# Mutating a minibinder against a DUF2507 domain-containing protein

The target was a DUF2507 domain-containing protein from Paenibacillus.

Target sequence: MTEPFLEKVKLSLPVGLWIENCLSSGIPAAQLIDFIHHKDFATIVSKVDDPNMDMLDRLHTATEMNDPWERAMIEGYRFKFIHIGGVKRLLKLRFQLQEHKDYSQHENRLSGLRLTSDQKDMLEERIGSQWEMVAELQTDSYSTTIQIRLKNESC

Starting binder: MNENEKLSYAQAFELAEYLVETDEFKKILKKKMNSPDYKGYPTYMLIEEVLESPYDKPTLTLEGIKEAFKKN

Computed backbone of the complex, before any changes:
């Protein structure tokens, strides 16, 4: 490894969603990594947003896909690719935002989202290679809504 | 291959890559990729949509993956 800090970590969809579920527990990343290495999933499962996710199966998937999940937990990552269903899962796991309550879907677009600057920065890191966030309306001086949609490809 | 043999995610992904090149599924893929909402995204995004649906994730078998392609 000659240039470890120049390459952004990339994860397969099921591995990235697994990481986001683990992070939803509120357990610090170093402690999560230790639990996972010992296959001690009980504490993690008791605290995550989706306790029905098969933790051992997701770890196995990460190994088979050569996804660097440890680095991803420490350094951050982007999805190799993520479809709109995965984006909705990410919003639920990370921000507790629910379709039909906090935003709506119209075709392949999510609309009406209210996000903090930190939430926008995180989404840009995770999905910004495929998805763009576009301001919708200035409804008041307090906040604006955004739309999440696929980026246009000119070439 | 046994149509009900459980596959790992990596095996399922490899199978799905094969399936999208068959005559049976290439047409389905082309129809979806021509829709205005999927313009400009690579084929494997659609493969991952089939394999990791948050609403109706298929059982990872040959039969289950084929059925998931036909629904999408």
């Amino acid at each position: 490894m000659t240039e470890p800090f120049l390459e952004k970590v990339k994860l397969s969809l099921p591995v990235g969603l697994w990481i986001e579920n683990c992070l939803s527990s509120g357990i610090p990343a170093a402690q999560l990594i230790d639990f996972i290495h010992h296959k001690d999933f009980a504490t993690i499962v008791s605290k995550v947003d989706d306790p029905n996710m098969d933790m051992l199966d997701r770890l196995h998937t990460a190994t088979e896909m050569n996804d660097p999940w440890e680095r991803a937990m420490i350094e951050g990552y982007r999805f190799k690719f993520i479809h709109i269903g995965g984006v909705k899962r990410l919003l639920k796991l990370r921000f507790q935002l629910q379709e039909h309550k906090d935003y709506s879907q119209h075709e392949n677009r999510l609309s009406g989202l209210r996000l903090t600057s930190d939430q926008k920065d995180m989404l840009e890191e995770r999905i910004g290679s495929q998805w763009e966030m576009v301001a919708e309306l200035q409804t008041d001086s307090y906040s604006t809504t955004i739309q999440i949609r696929l980026k246009n490809e000119s070439c | 291959m046994n149509e009900n043999e459980k596959l790992s995610y990596a095996q399922a992904f490899e199978l799905a890559e094969y399936l999208v090149e068959t005559d049976e599924f290439k047409k389905i893929l082309k129809k979806k990729m021509n829709s205005p909402d999927y313009k400009g995204y690579p084929t494997y995004m659609l493969i991952e949509e089939v394999l990791e649906s948050p609403y109706d994730k298929p059982t990872l078998t040959l039969e289950g993956i084929k059925e998931a392609f036909k629904k999408n």

All structures and binding outcomes described here were predicted by computation, and none was measured.

## The binder's first and third helices

The first mutant, Y9F, was predicted to impair binding relative to the starting design. It removed a hydroxyl from helix 1 while keeping the aromatic ring. Neither binder could be placed reliably on the target, so no contact explained the loss.

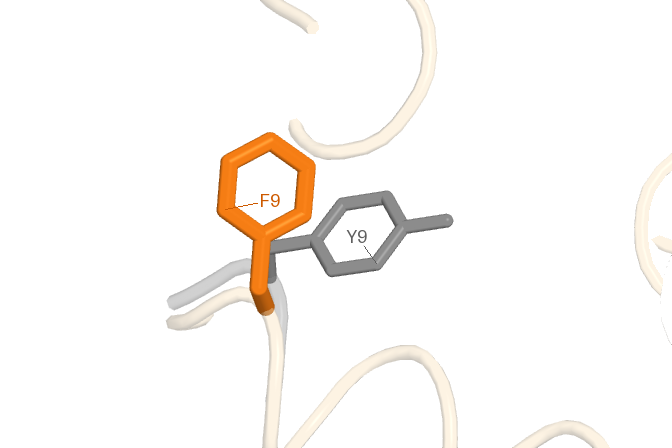
Y9F, with the old binder laid onto the new pose and no target residue near enough to draw; close-ups show old side chains in gray, new ones in orange and target residues in blue. Only one of the repeated predictions is pictured each time, with dashes for its possible hydrogen bonds; some don't hold up in repeat predictions, and the text doesn't count them.

A10R also gave a predicted loss. A small helix 1 side chain became long and positively charged, but the binding position remained uncertain, as did the cause.

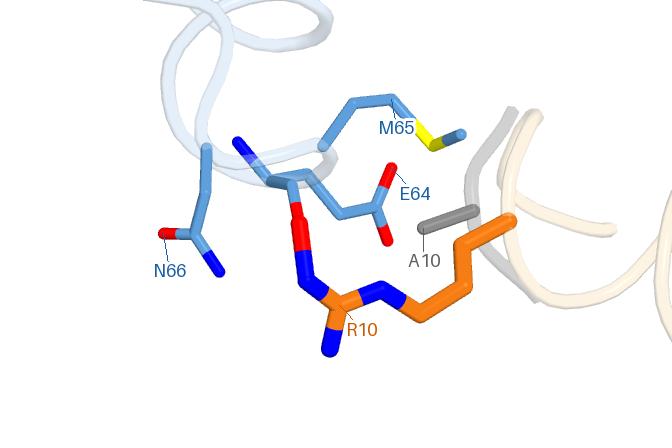
A10R beside target E64, M65 and N66.

E49Y, in helix 3, was expected to reduce affinity. Exchanging the acid for an aromatic ring produced no dependable complex to interpret.

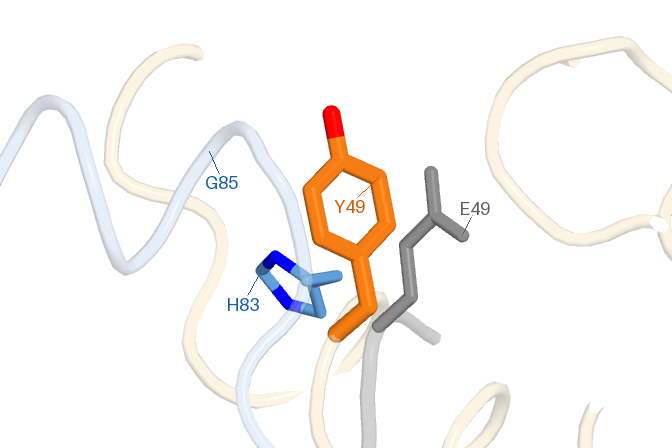
E49Y with target H83 and G85.

The double mutant M45E/E52M was less likely to bind, by the model. It swapped a hydrophobic and an acidic side chain along helix 3, again without a trustworthy pose. The starting binder remained the best design so far.

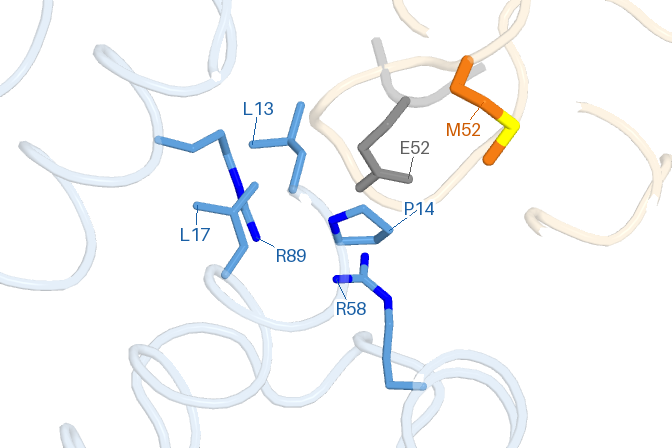
E52M among target L13, P14, L17, R58 and R89.

## The ends of helix 3 and the binder's loops

Y44P/P58K was predicted to improve binding greatly, and both mutations were carried forward. The previously uncertain complex became well defined, with binder P44 resting against target F81, while binder K58, in a loop, made no lasting contact. Proline suits the beginning of a helix and packs well on aromatic rings, and removing the other proline may have freed the loop. Neither mutation was tested alone, so the credit could not be divided.

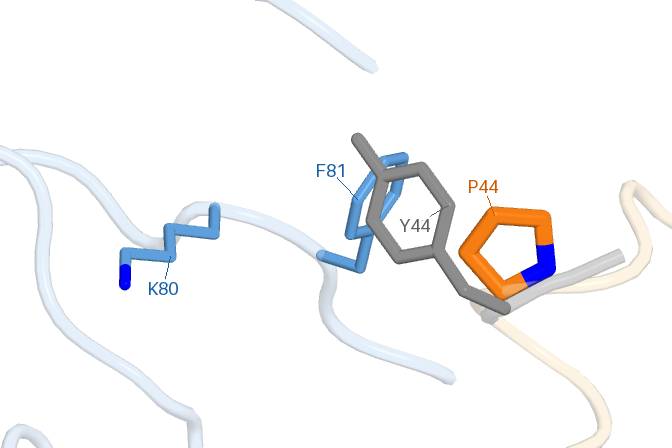
Y44P next to target K80 and F81.

Added to this design, D37K caused a large predicted loss. Binder D37 lay in a loop with no consistent target partner, yet reversing its charge left the binder without a reliable placement. No broken contact of D37 accounted for this, and the mutation was dropped.

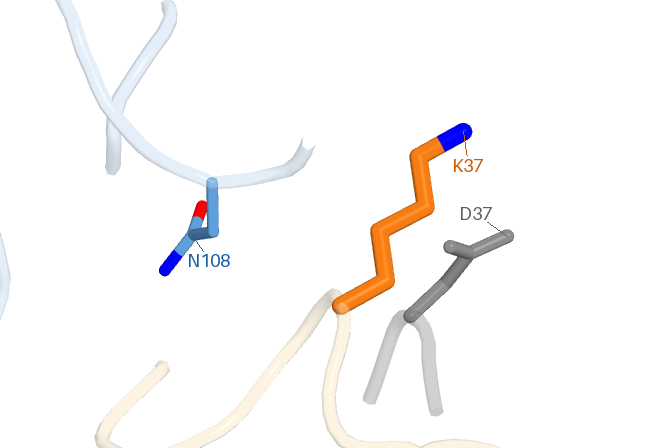
D37K near target N108, with the mutant laid onto the earlier design's pose.

## Helix 1 and the surface around target F81

Y18K was expected to enhance affinity and became part of the best design so far. Neither side chain at this helix 1 position engaged the target steadily, suggesting an indirect effect, perhaps because lysine suits an exposed helix surface. Elsewhere, binder Y38 gained packing against target N108, and binder M45 lost its contact with target L150.

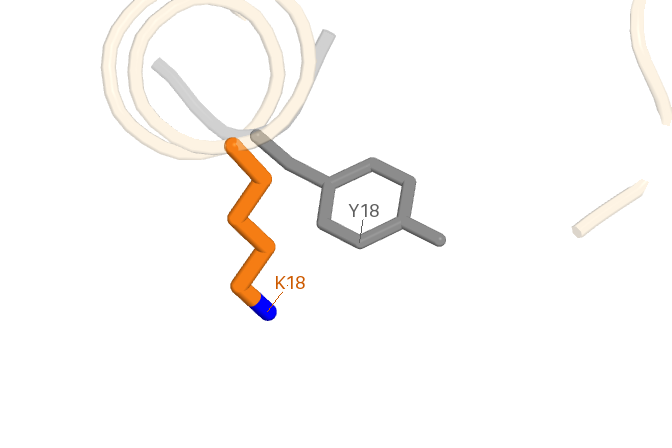
Y18K, with no target residue close enough to be drawn.

A10Y/G40L left predicted binding about the same and was not kept. Binder Y10 lay against target E64 and M65, just as alanine had. In the loop, L40 reached target L150, where glycine had made no stable contact. Binder Y41 also met target H83, while binder Y38 left target N108. Extra bulk and packing thus brought no net benefit.

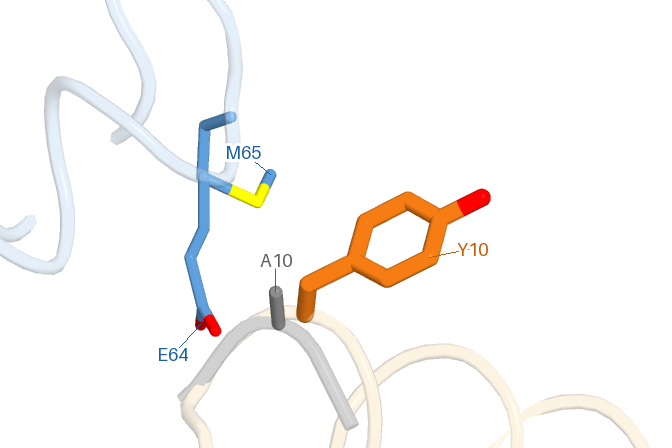
A10Y alongside target E64 and M65.

M45L was predicted to diminish binding sharply. From helix 3, methionine had touched target F81, I82, H83 and Q130. Leucine no longer reached Q130, and binder P42 also lost its packing on target F81. Although both side chains are hydrophobic, the longer, unbranched methionine probably followed this surface more closely.

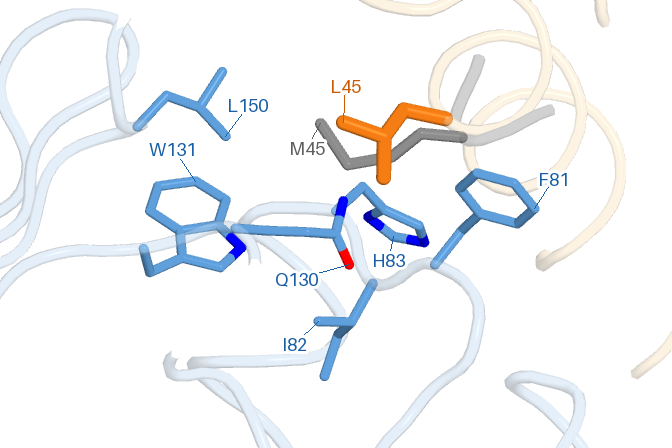
M45L among target F81, I82, H83, Q130, W131 and L150.

## The loop facing target E107 and N108

D37K was tried again, now alongside Y18K, and was predicted to boost binding. In this background, binder D37 lay against target E107 and N108, putting like charges close together. Lysine only grazed those residues, so relief of repulsion was a likelier explanation than a new direct bond. Binder P36 gained packing on target E107, and binder Y41 on target H83. Target N108 lost its contact with binder Y38 but formed a hydrogen bond with the backbone of binder K39.

The mutation was carried forward. Only Y18K separated this attempt from the earlier one, showing how strongly a predicted effect can depend on the rest of the sequence.

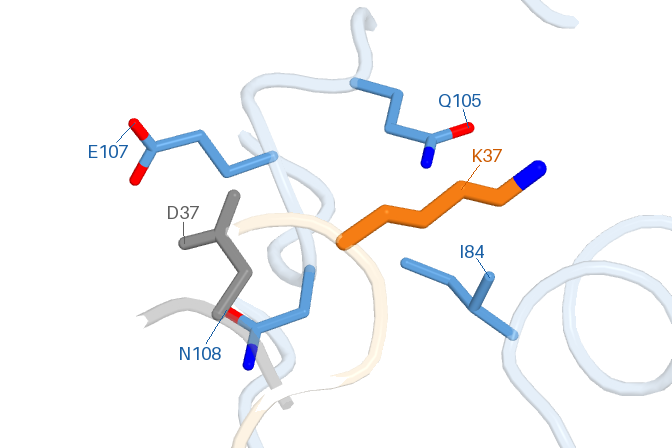
D37K with target I84, Q105, E107 and N108, the old binder laid onto the new pose.

With G40N/M45L, the model made binding less likely. Binder G40 had brushed target L150, whereas asparagine found no steady partner. Binder L45 gave up target Q130 and L150 for W131, and binder F13 replaced P42 against target F81. Hydrogen bonds from binder K39 to target N108 and from binder E48 to the backbone of target L13 disappeared. The result agreed with that of M45L alone, although the contribution of G40N was unknown.

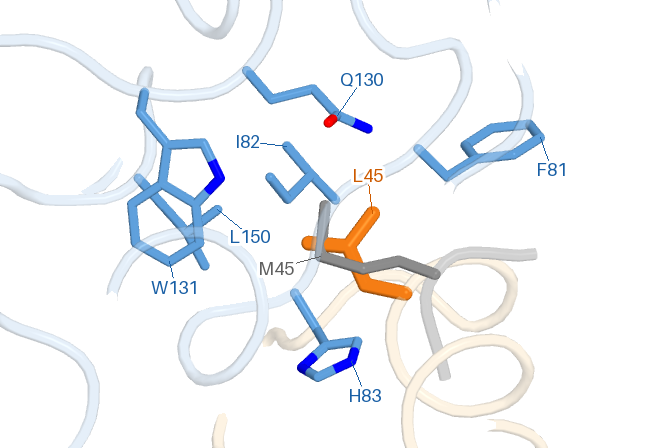
M45L in the double mutant, with target F81, I82, H83, Q130, W131 and L150.

K39R made no appreciable difference to expected affinity. Arginine preserved the backbone hydrogen bond to target N108 and added a salt bridge to target E107. Surface salt bridges often barely repay the cost of shedding water and ordering a side chain, which may have applied here. K39 was retained.

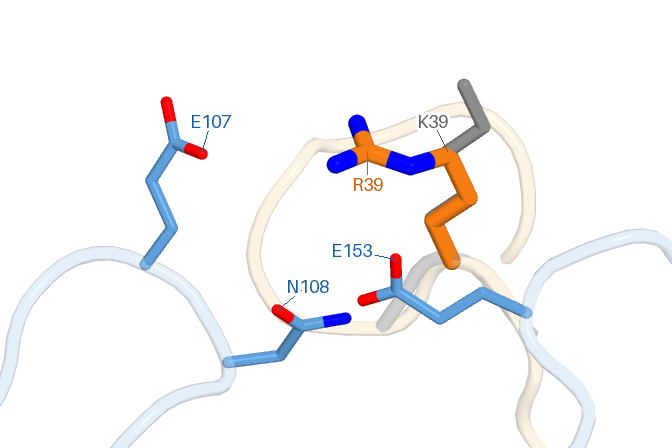
K39R with target E107, N108 and E153.

## The surface around target P14, R58 and H83

Y9Q was predicted to impair binding severely. Binder Y9 had nestled against target P14, T61 and M65, and with glutamine the complex was no longer well defined. A flexible polar amide probably could not replace the broad ring on this largely nonpolar patch.

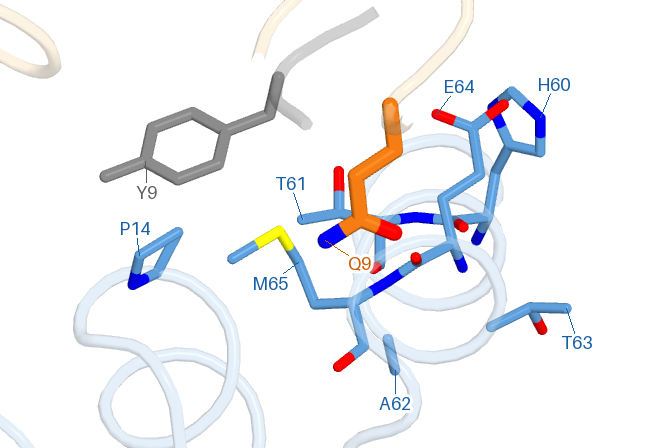
Y9Q laid onto the earlier design's pose, near target residues including P14, T61, E64 and M65.

A large predicted loss also followed Y9F/K58Y. In the best design so far, binder Y9 covered that same patch, and binder K58 by now formed salt bridges with target D54 and D57. The mutant could not be positioned with confidence. Losing the positive charge was a plausible cause, but Y9F alone had been unfavorable in the starting binder, so both mutations may have contributed.

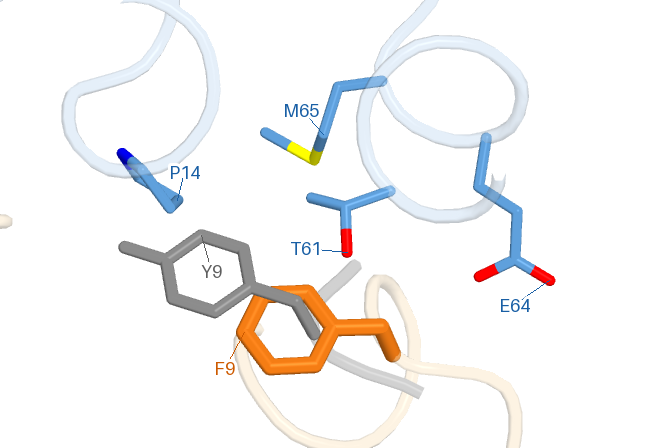
Y9F near target P14, T61, E64 and M65, with the mutant laid onto the earlier design's pose.

E52Y/K58I was expected to reduce affinity greatly. Binder E52 had formed a hydrogen bond with target H83. Tyrosine bonded to H83 through the backbone, packed against target L13, P14, L17 and R58, and also hydrogen-bonded to R58. However, binder I58 lost the salt bridges to target D54 and D57. Binder Y55 also left target P14, D57 and R58, joining binder P54 against target R89. The new ring may have displaced Y55, but that effect could not be separated from the missing charge.

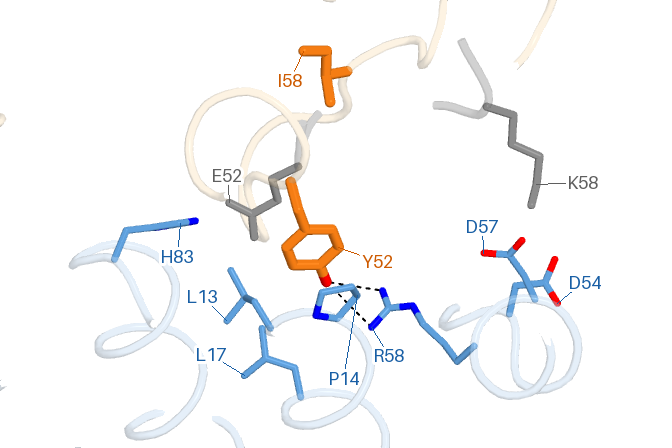
E52Y/K58I with target L13, P14, L17, D54, D57, R58 and H83.

E49Q was roughly neutral for predicted binding and was not adopted. Glutamine packed against target H83 as glutamate had and added a hydrogen bond, suggesting that this contact did not need a negative charge.

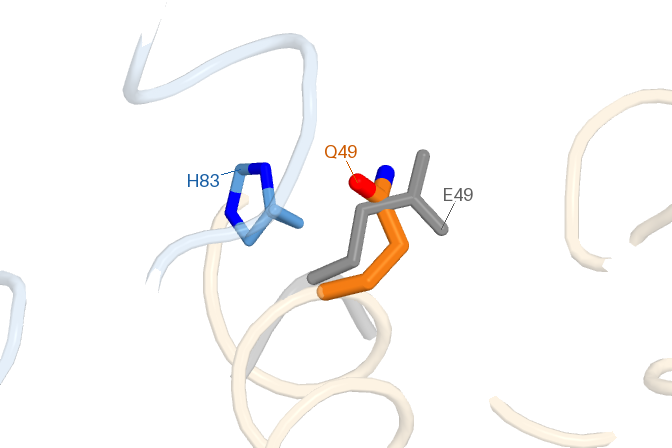
E49Q beside target H83.

## The interface as a whole

The best design overall was Y18K/D37K/Y44P/P58K. It had a confidently modelled interface and a large predicted gain over the starting binder.

Final binder: MNENEKLSYAQAFELAEKLVETDEFKKILKKKMNSPKYKGYPTPMLIEEVLESPYDKKTLTLEGIKEAFKKN

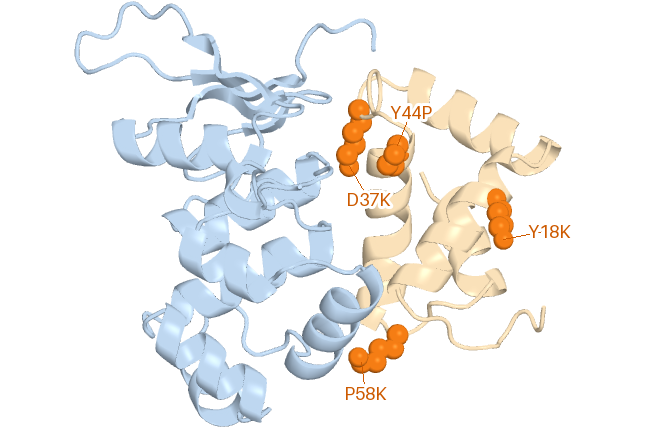
The whole final complex, with the target in pale blue, the binder in pale orange and side chains that differ from the start as orange spheres.

The predictions favored a binder with tyrosine at position 9 against target P14, T61 and M65, and a flexible methionine at 45 across target F81, I82, H83, Q130 and L150. They also favored the pairing of proline at 44, on target F81, with lysine at 58, opposite the acidic target D54 and D57. Binder Y55 packed on target P14, D57 and R58, supported by a salt bridge from binder D56 to target R58 and a hydrogen bond from binder E52 to target H83. Lysine was preferred at binder position 18 and, only with that lysine present, at 37 near target E107.

The predictions argued against replacing binder Y9, putting branched leucine at 45, or making paired mutations that removed the charge at 58. Added bulk at binder positions 10 and 40 and added polar bonds at 39 and 49 offered no predicted advantage, so preserving the established packing and charge pairs appeared to matter more than making new contacts.